Designing a minibinder against CcmA

The surface this binder covers lies at the N-terminal end of the target, CcmA, a cell shape protein from the Parcubacteria group. It consists of two strands and their adjoining loops, with valines and a phenylalanine set among polar and charged side chains. The 90-residue binder lays its second helix across this patch and pairs its second strand with a target strand through backbone hydrogen bonds.

Target sequence: METIVGPSVKVEGEFVSEGNIVIEGQVSGTVKTAKHLRVEEGAKINANVGAESALVSGEVHGNMKINSTLEMTPTAKIYGDVETKTIIVAAGAILHGRCLMDESEKGRKVKGKNEGYDEQTPNS

Starting binder: GRKIFKSVTELKKWAKRKGPKHLQEFVDILISMAKDAKGPQIRRFRFEDSNGRVYNVIAIFFRDEEESEEDFNENDVEFEFDEEELKKNQ

Folding the sequences together gives this model.
Amino acid sequence: METIVGPSVKVEGEFVSEGNIVIEGQVSGTVKTAKHLRVEEGAKINANVGAESALVSGEVHGNMKINSTLEMTPTAKIYGDVETKTIIVAAGAILHGRCLMDESEKGRKVKGKNEGYDEQTPNS
Amino acid sequence: GRKIFKSVTELKKWAKRKGPKHLQEFVDILISMAKDAKGPQIRRFRFEDSNGRVYNVIAIFFRDEEESEEDFNENDVEFEFDEEELKKNQ
Repeated sequence: METIVGPSVKVEGEFVSEGNIVIEGQVSGTVKTAKHLRVEEGAKINANVGAESALVSGEVHGNMKINSTLEMTPTAKIYGDVETKTIIVAAGAILHGRCLMDESEKGRKVKGKNEGYDEQTPNS
Repeated sequence: GRKIFKSVTELKKWAKRKGPKHLQEFVDILISMAKDAKGPQIRRFRFEDSNGRVYNVIAIFFRDEEESEEDFNENDVEFEFDEEELKKNQ
């Protein structure tokens, strides 16, 4: 159930799978999986990416929408915008773009507290 | 040249005879996608092997929405590989 794009493969196209995808080579176009994407060190993706979760050690140029968790290891480089519920960024990783972490209630952390509740600070 | 394969077995045999392991790896990718496909699909690829050869690929999966991987029939596919001249498409 795992599709592996090996390190010498260079391919452009529509990669859509209901199973796990592992990218070790060069891929352009679109990458979508219903499950897990792993981008190995040395891999380069020029694509928009969709997955349930992802572990990135290589280089991604494009926007990523990850339904649950995106983890970036120390060698990861992502150039583009990321939307995910949780992101884990290891020391050394590069994310150059926006990261939108969704809807959790935030509770407005701030709700509470510190600023007083009338939303205005003295001199705001 | 253009080649058309109407089964997984034909495609794998051709890729093995053609030689490059990277082509065989790409073919395995196509087969994996075909087994996982839900419903009929047409996918297009441009694959470059390590020798710089480029193939324009159309993969057609004749799958029903409710089929599972275990129900995969190796003949419910069609693949077209069209090898480009290296130097140029211009």

All structures here are computer models, and every effect on binding is predicted from them, not measured. Each trial mutates the parent, meaning the best design so far, and is compared with it. The parent carries on unchanged unless a replacement is announced.

Q: In the binder's strand, Phe45 rests against target Val11, Gly13, Glu14 and Phe15. Does F45Y reduce affinity?

A: No, predicted affinity seems steady, and the starting design remains the parent. Tyr45 keeps those contacts and adds a hydrogen bond to the backbone of target Glu14. The hydroxyl appears to be tolerated without adding much.

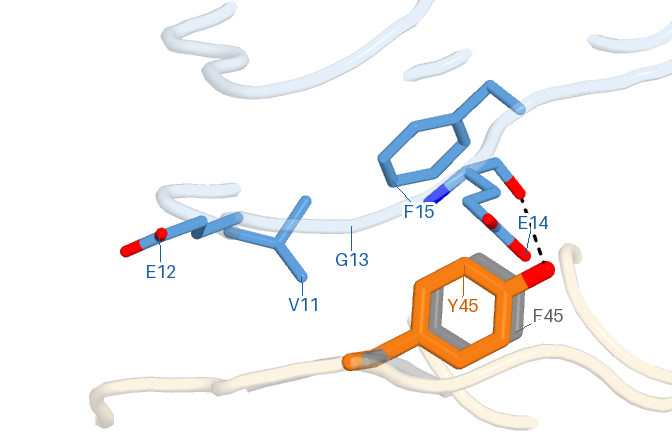
F45Y, with the old side chain gray, the new one orange, and target Val11 through Phe15 blue. The close-ups each come from a single predicted structure, whose polar contacts are dashed; the text follows the consensus of the predictions, so the two can differ.

Q: Can I order F45H, replacing that same ring against target Val11 and Phe15, without worrying about losing binding?

A: No, predicted binding drops sharply. The variant has no reliable modelled placement. Histidine is smaller and more polar than phenylalanine or tyrosine, so it probably covers this hydrophobic patch poorly.

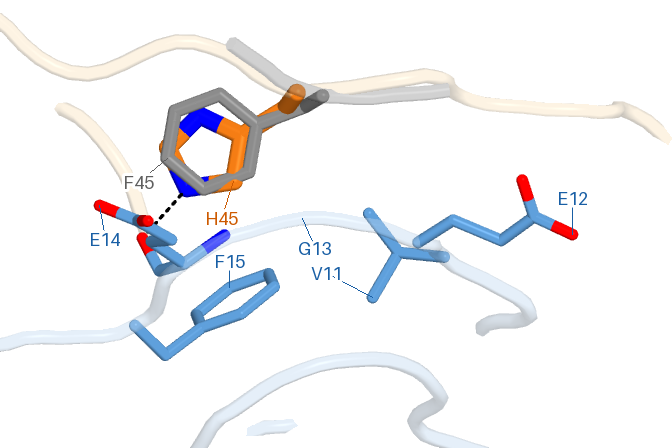
F45H beside target Val11 through Phe15.

Q: Glu25, in the binder's helix, leans on target Val9. What is your best estimate: does E25T strengthen, weaken or preserve binding?

A: Weakens, by this estimate. The new contacts are uncertain, but threonine is shorter and branches near the backbone, which may cost both reach and helix stability.

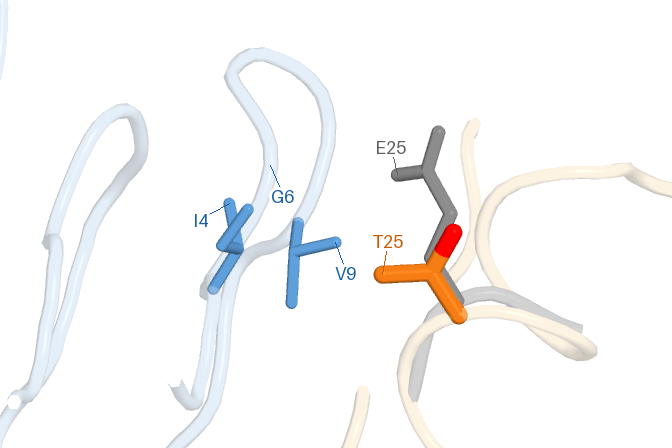
E25T near target Ile4, Gly6 and Val9.

Q: Binder Arg44 pairs its backbone with target Glu14, while Phe47 on the same strand covers target Val9 and Val11. Does R44P+F47I reduce affinity?

A: Yes, predicted affinity decreases. Pro44 loses the pairing and only grazes target Gly13, and Ile47 keeps Val11 but loses Val9. Proline lacks the amide hydrogen used in strand pairing and isoleucine offers less surface, so either could be responsible.

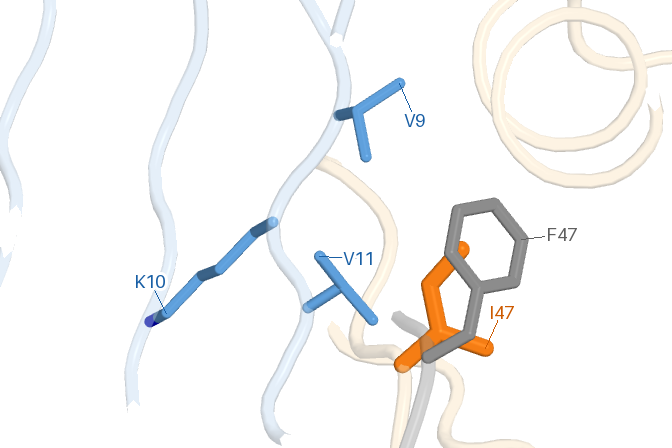
F47I beside target Val9, Lys10 and Val11.

Q: From the binder's helix, Glu25 touches target Val9, and Met33 touches target Phe15 and Val16. Can I order E25H+M33I without losing binding?

A: No, binding is expected to fall steeply. No dependable arrangement emerges. A branched isoleucine may fit less well than flexible methionine, but its effect cannot be separated from the histidine's.

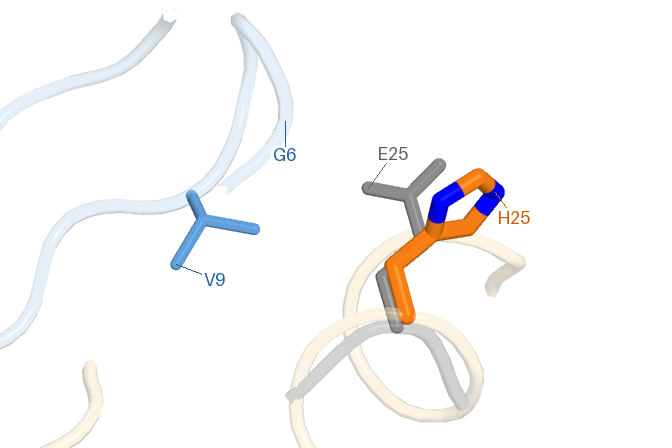
E25H, laid onto the parent's pose, near target Gly6 and Val9.

Q: Ser32, in the binder's helix, touches and hydrogen bonds to target Thr3. Would you estimate that S32E strengthens, weakens or preserves binding?

A: Weakens, by this estimate. The model cannot place the variant with confidence. A long, charged side chain may be awkward where the helix runs close to the target.

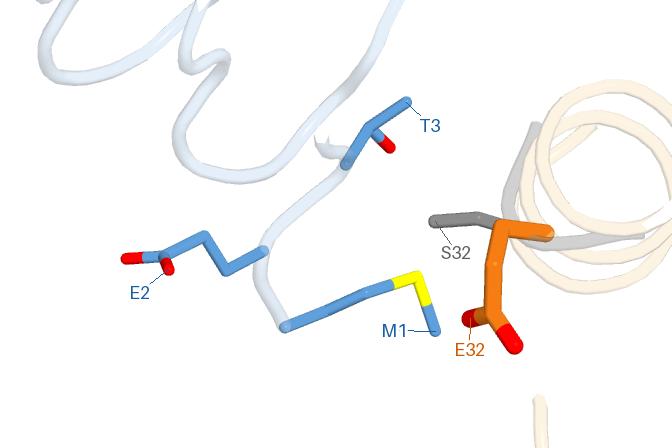
S32E beside target Met1, Glu2 and Thr3.

Q: Binder Phe47 lies over target Val9 and Val11. Does F47A reduce affinity?

A: Yes, affinity is predicted to decrease. The geometry is unresolved, but alanine's methyl group probably leaves bare the valines that the ring covers.

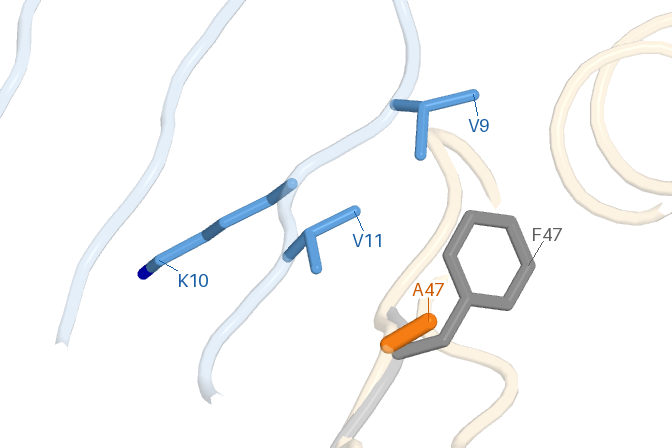
F47A beside target Val9, Lys10 and Val11.

Q: Binder Arg44 meets target Glu14 backbone to backbone. Can I order R44Q and expect to keep binding?

A: No, the prediction is a large loss. The binder finds no convincing position. Glutamine can make the same backbone bond, so the contacts do not explain this result.

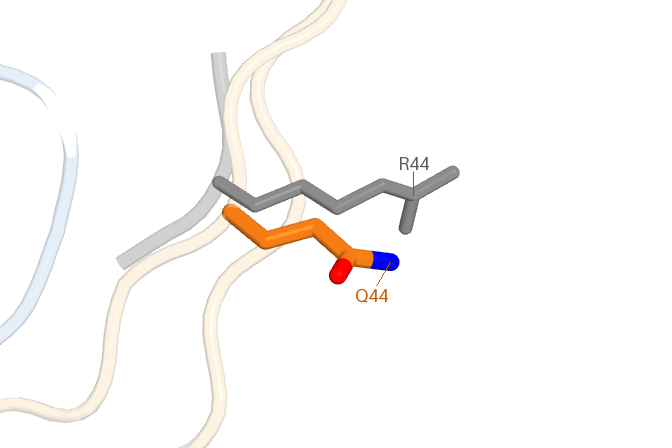
R44Q, with no target residue close enough to draw.

Q: Lys38, in a binder loop, touches target Glu18, and binder Arg46 pairs with the backbone of target Glu12. Does K38H+R46M strengthen, weaken or preserve binding?

A: Weakens it greatly, by this estimate. No trustworthy contacts can be read. Both mutations remove positive charge near glutamates, a possible cost, though neither is tested alone.

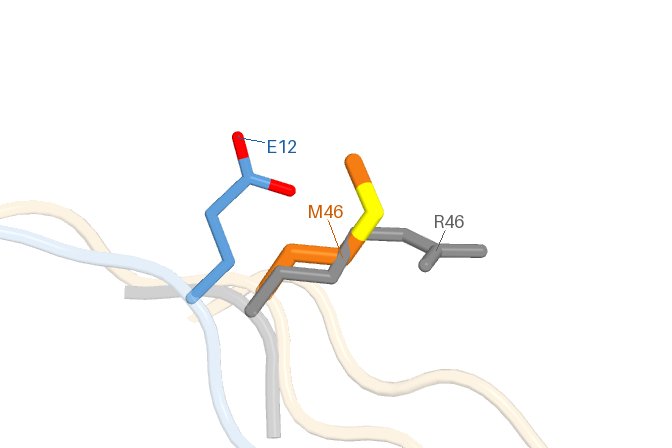
R46M beside target Glu12.

Q: Binder Arg43 lies along target Glu14 and Val16, and binder Phe45 covers the patch around target Val11 and Phe15. Does R43Y+F45N reduce affinity?

A: Yes, computed affinity decreases sharply. The complex is poorly defined. A small polar residue at position 45 echoes F45H, although losing the arginine may also contribute.

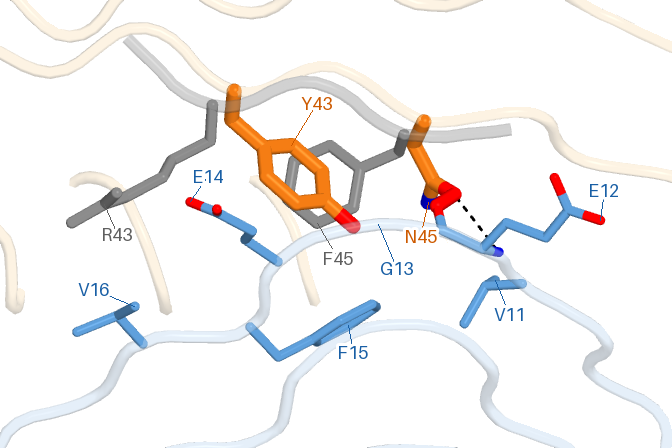
R43Y+F45N beside target Val11 through Val16.

Q: Binder Arg46 pairs with the backbone of target Glu12, and Glu69, in a binder loop, touches target Met1. Can I order R46H+E69Y without losing binding?

A: Yes, predicted binding holds steady, though the pair is not carried forward. His46 keeps the backbone bond and Tyr69 still touches Met1. This suggests that position 46 need not be arginine, and that lost charge there is a doubtful explanation for K38H+R46M.

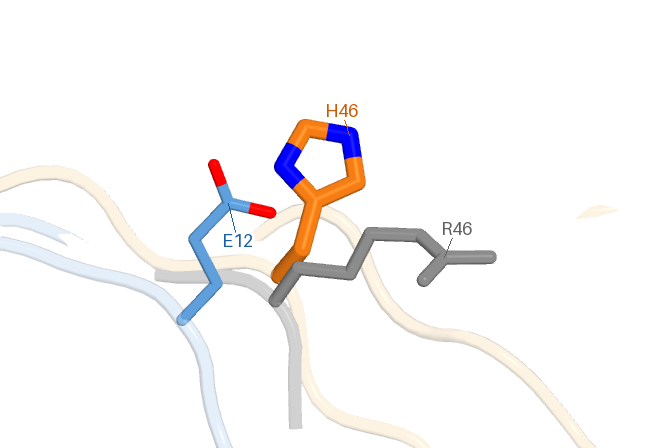
R46H beside target Glu12.

Q: Ile29, in the binder's helix, presses on target Thr3, Val5 and Phe15. What is your best estimate: does I29A strengthen, weaken or preserve binding?

A: Strengthens it greatly, by this estimate, and this variant becomes the parent. Ala29 only brushes target Thr3, Ile4 and Val5. Around it, binder Glu25, Phe26 and Ser32 gain contact with target Gly6, Val9 and Met1, respectively, while Ser32 loses its hydrogen bond to Thr3 and binder Met33 leaves target Val16. Alanine favors helices, and its small size plausibly lets this one settle more comfortably against the target.

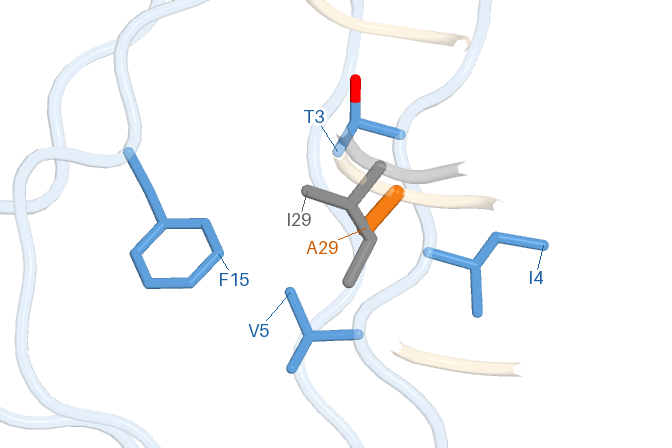
I29A beside target Thr3, Ile4, Val5 and Phe15.

Q: Binder Ser32 now touches target Met1 and Thr3. Asp36, a helical turn along, touches Met1 and hydrogen bonds to target Ser17 and the Gly19 backbone. Does S32T+D36N reduce affinity?

A: No, predicted affinity increases, and both mutations join I29A in the parent. Thr32 keeps the serine's contacts, Asn36 bonds to Ser17 and the Met1 backbone, and binder Met33 gains target Thr3. Threonine adds a little packing surface and asparagine can donate hydrogen bonds, so either or both may help.

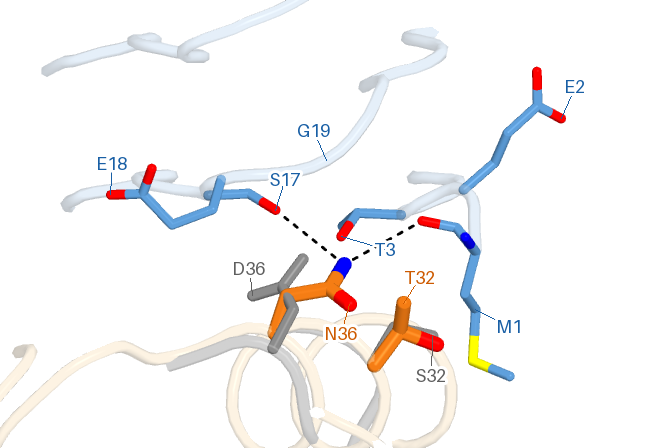
S32T+D36N among target Met1, Thr3, Ser17 and Gly19.

Q: Binder Met33 contacts target Thr3, Phe15 and Val16 in this parent, and binder Arg44 still pairs with target Glu14. Can I order M33S+R44Y without losing binding?

A: No, a severe drop is predicted. The variant's placement is uncertain. Serine probably gives up methionine's hydrophobic packing, but R44Q shows that changing position 44 alone can also be costly.

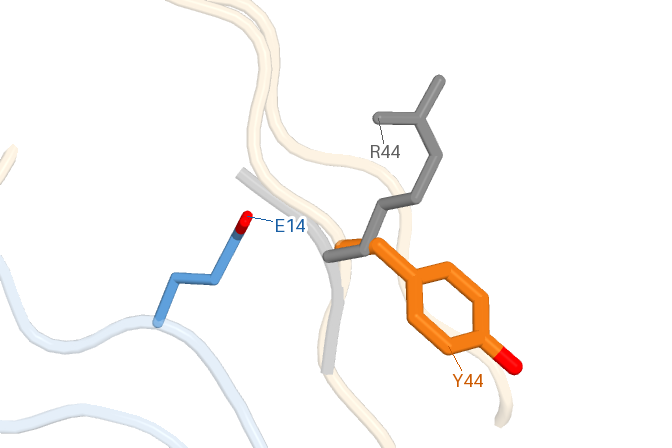
R44Y, laid onto the parent's pose, near target Glu14.

Q: Binder Glu48 holds target Lys10 through backbone pairing, packing and a salt bridge, while binder Met33 covers target Thr3, Phe15 and Val16. Does M33S+E48W strengthen, weaken or preserve binding?

A: Weakens it greatly, by this estimate. No reliable complex emerges. M33S is shared with the previous trial, which makes it a suspect, but tryptophan also cannot form the salt bridge.

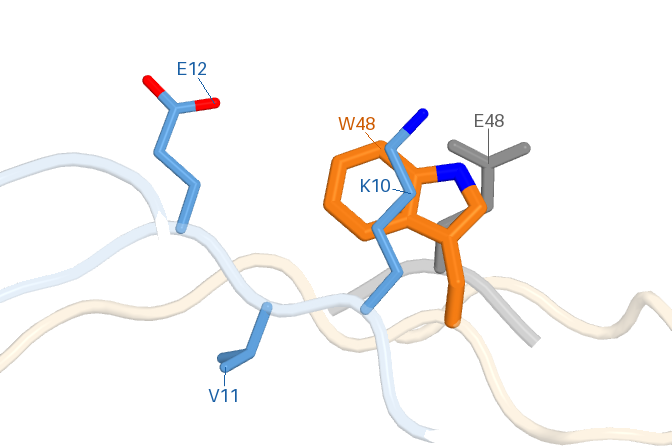
E48W beside target Lys10, Val11 and Glu12.

Q: Binder Arg43 stretches across target Glu14 and Val16. Does R43Q reduce affinity?

A: Yes, modelled affinity falls a long way. Gln43 trades that packing for a hydrogen bond to the Val16 backbone. Binder Asn36 loses its bond to target Ser17, and binder Arg44 loses part of its bonding to Glu14. Arginine's length and positive charge probably suit this spot between a valine and a glutamate.

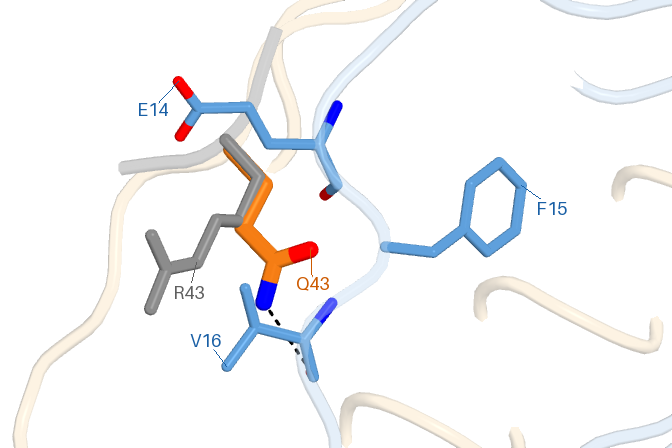
R43Q beside target Glu14, Phe15 and Val16.

Q: Glu66 sits in a binder loop with no lasting target contact. Can I order E66D without worrying about binding?

A: Yes, binding is expected to hold steady, and the parent stays as it is. Asp66 likewise makes no lasting contact, though binder His22 picks up target Val9. Shortening a side chain outside the interface while keeping its charge presumably changes little.

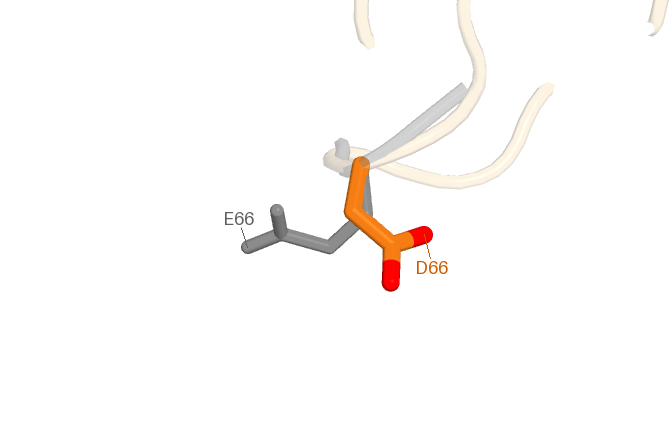
E66D, with no target residue close enough to draw.

Q: Binder Asn36 hydrogen bonds to target Ser17 and the Met1 backbone. Would you estimate that N36E strengthens, weakens or preserves binding?

A: Weakens, by this estimate. Glu36 touches Met1 and bonds to target Thr3 and Ser17, but the bond to the Met1 backbone is gone. The shorter, neutral amide seems a better match here.

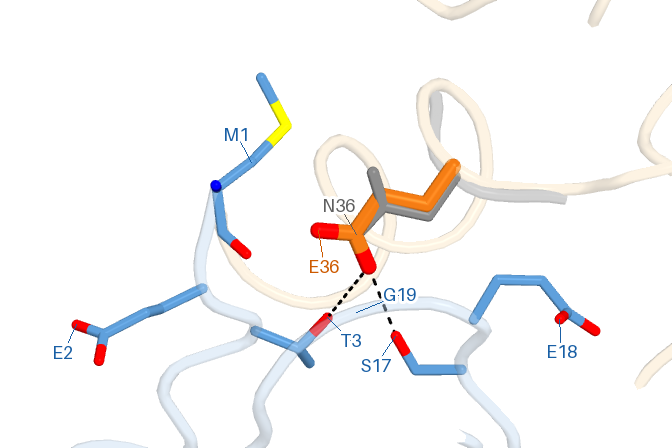
N36E among target Met1, Thr3, Ser17 and Glu18.

Q: His22, early in the binder's helix, rests on target Ser8. Does H22D reduce affinity?

A: No, predicted affinity increases, and H22D enters the parent. Asp22 still rests on Ser8, while binder Glu48 and Glu69 lose their packing against target Lys10 and Met1. These contacts do not explain the gain. Aspartate often stabilizes the start of a helix, which is one possibility.

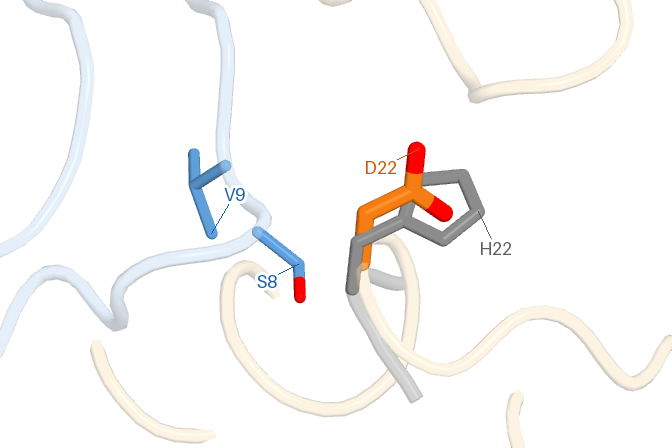
H22D beside target Ser8 and Val9.

The best design overall carries H22D+I29A+S32T+D36N. It is predicted to bind far better than the starting binder, and its interface is modelled with confidence.

Final binder: GRKIFKSVTELKKWAKRKGPKDLQEFVDALITMAKNAKGPQIRRFRFEDSNGRVYNVIAIFFRDEEESEEDFNENDVEFEFDEEELKKNQ

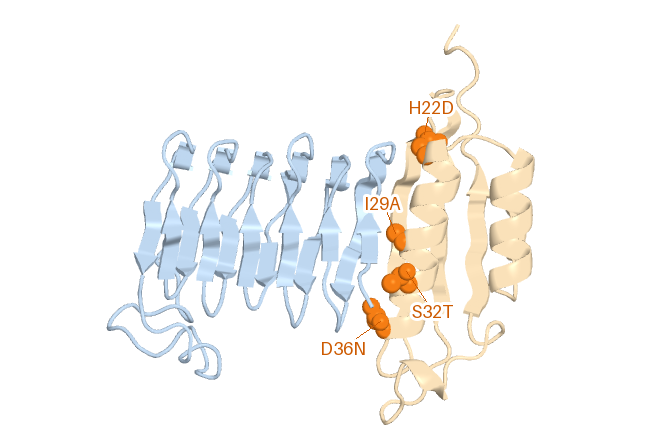
The final complex, with the target pale blue, the binder pale orange, and side chains that differ from the start as orange spheres.

For this target, the predictions favor a binder strand whose positions 44, 46 and 48 pair with the backbone of target Glu14, Glu12 and Lys10. Along that strand they favor phenylalanine or tyrosine at 45 over target Val11 and Phe15, phenylalanine at 47 over target Val9 and Val11, and arginine at both 43 and 44. Binder Glu48 supplies a salt bridge to Lys10, and position 46 appears to accept histidine.

On the binder's helix, the predictions most clearly favor a small alanine at 29, along with aspartate at 22, glutamate at 25, and the combination of Thr32 and Asn36 by the target's N-terminus. Binder Phe26 and Met33 provide hydrophobic cover around target Phe15, though neither is mutated alone. The changes to avoid, by these predictions, are smaller polar residues at 45, alanine at 47, glutamine at 43 or 44, threonine at 25, glutamate at 32 or 36, and a return to bulky isoleucine at 29.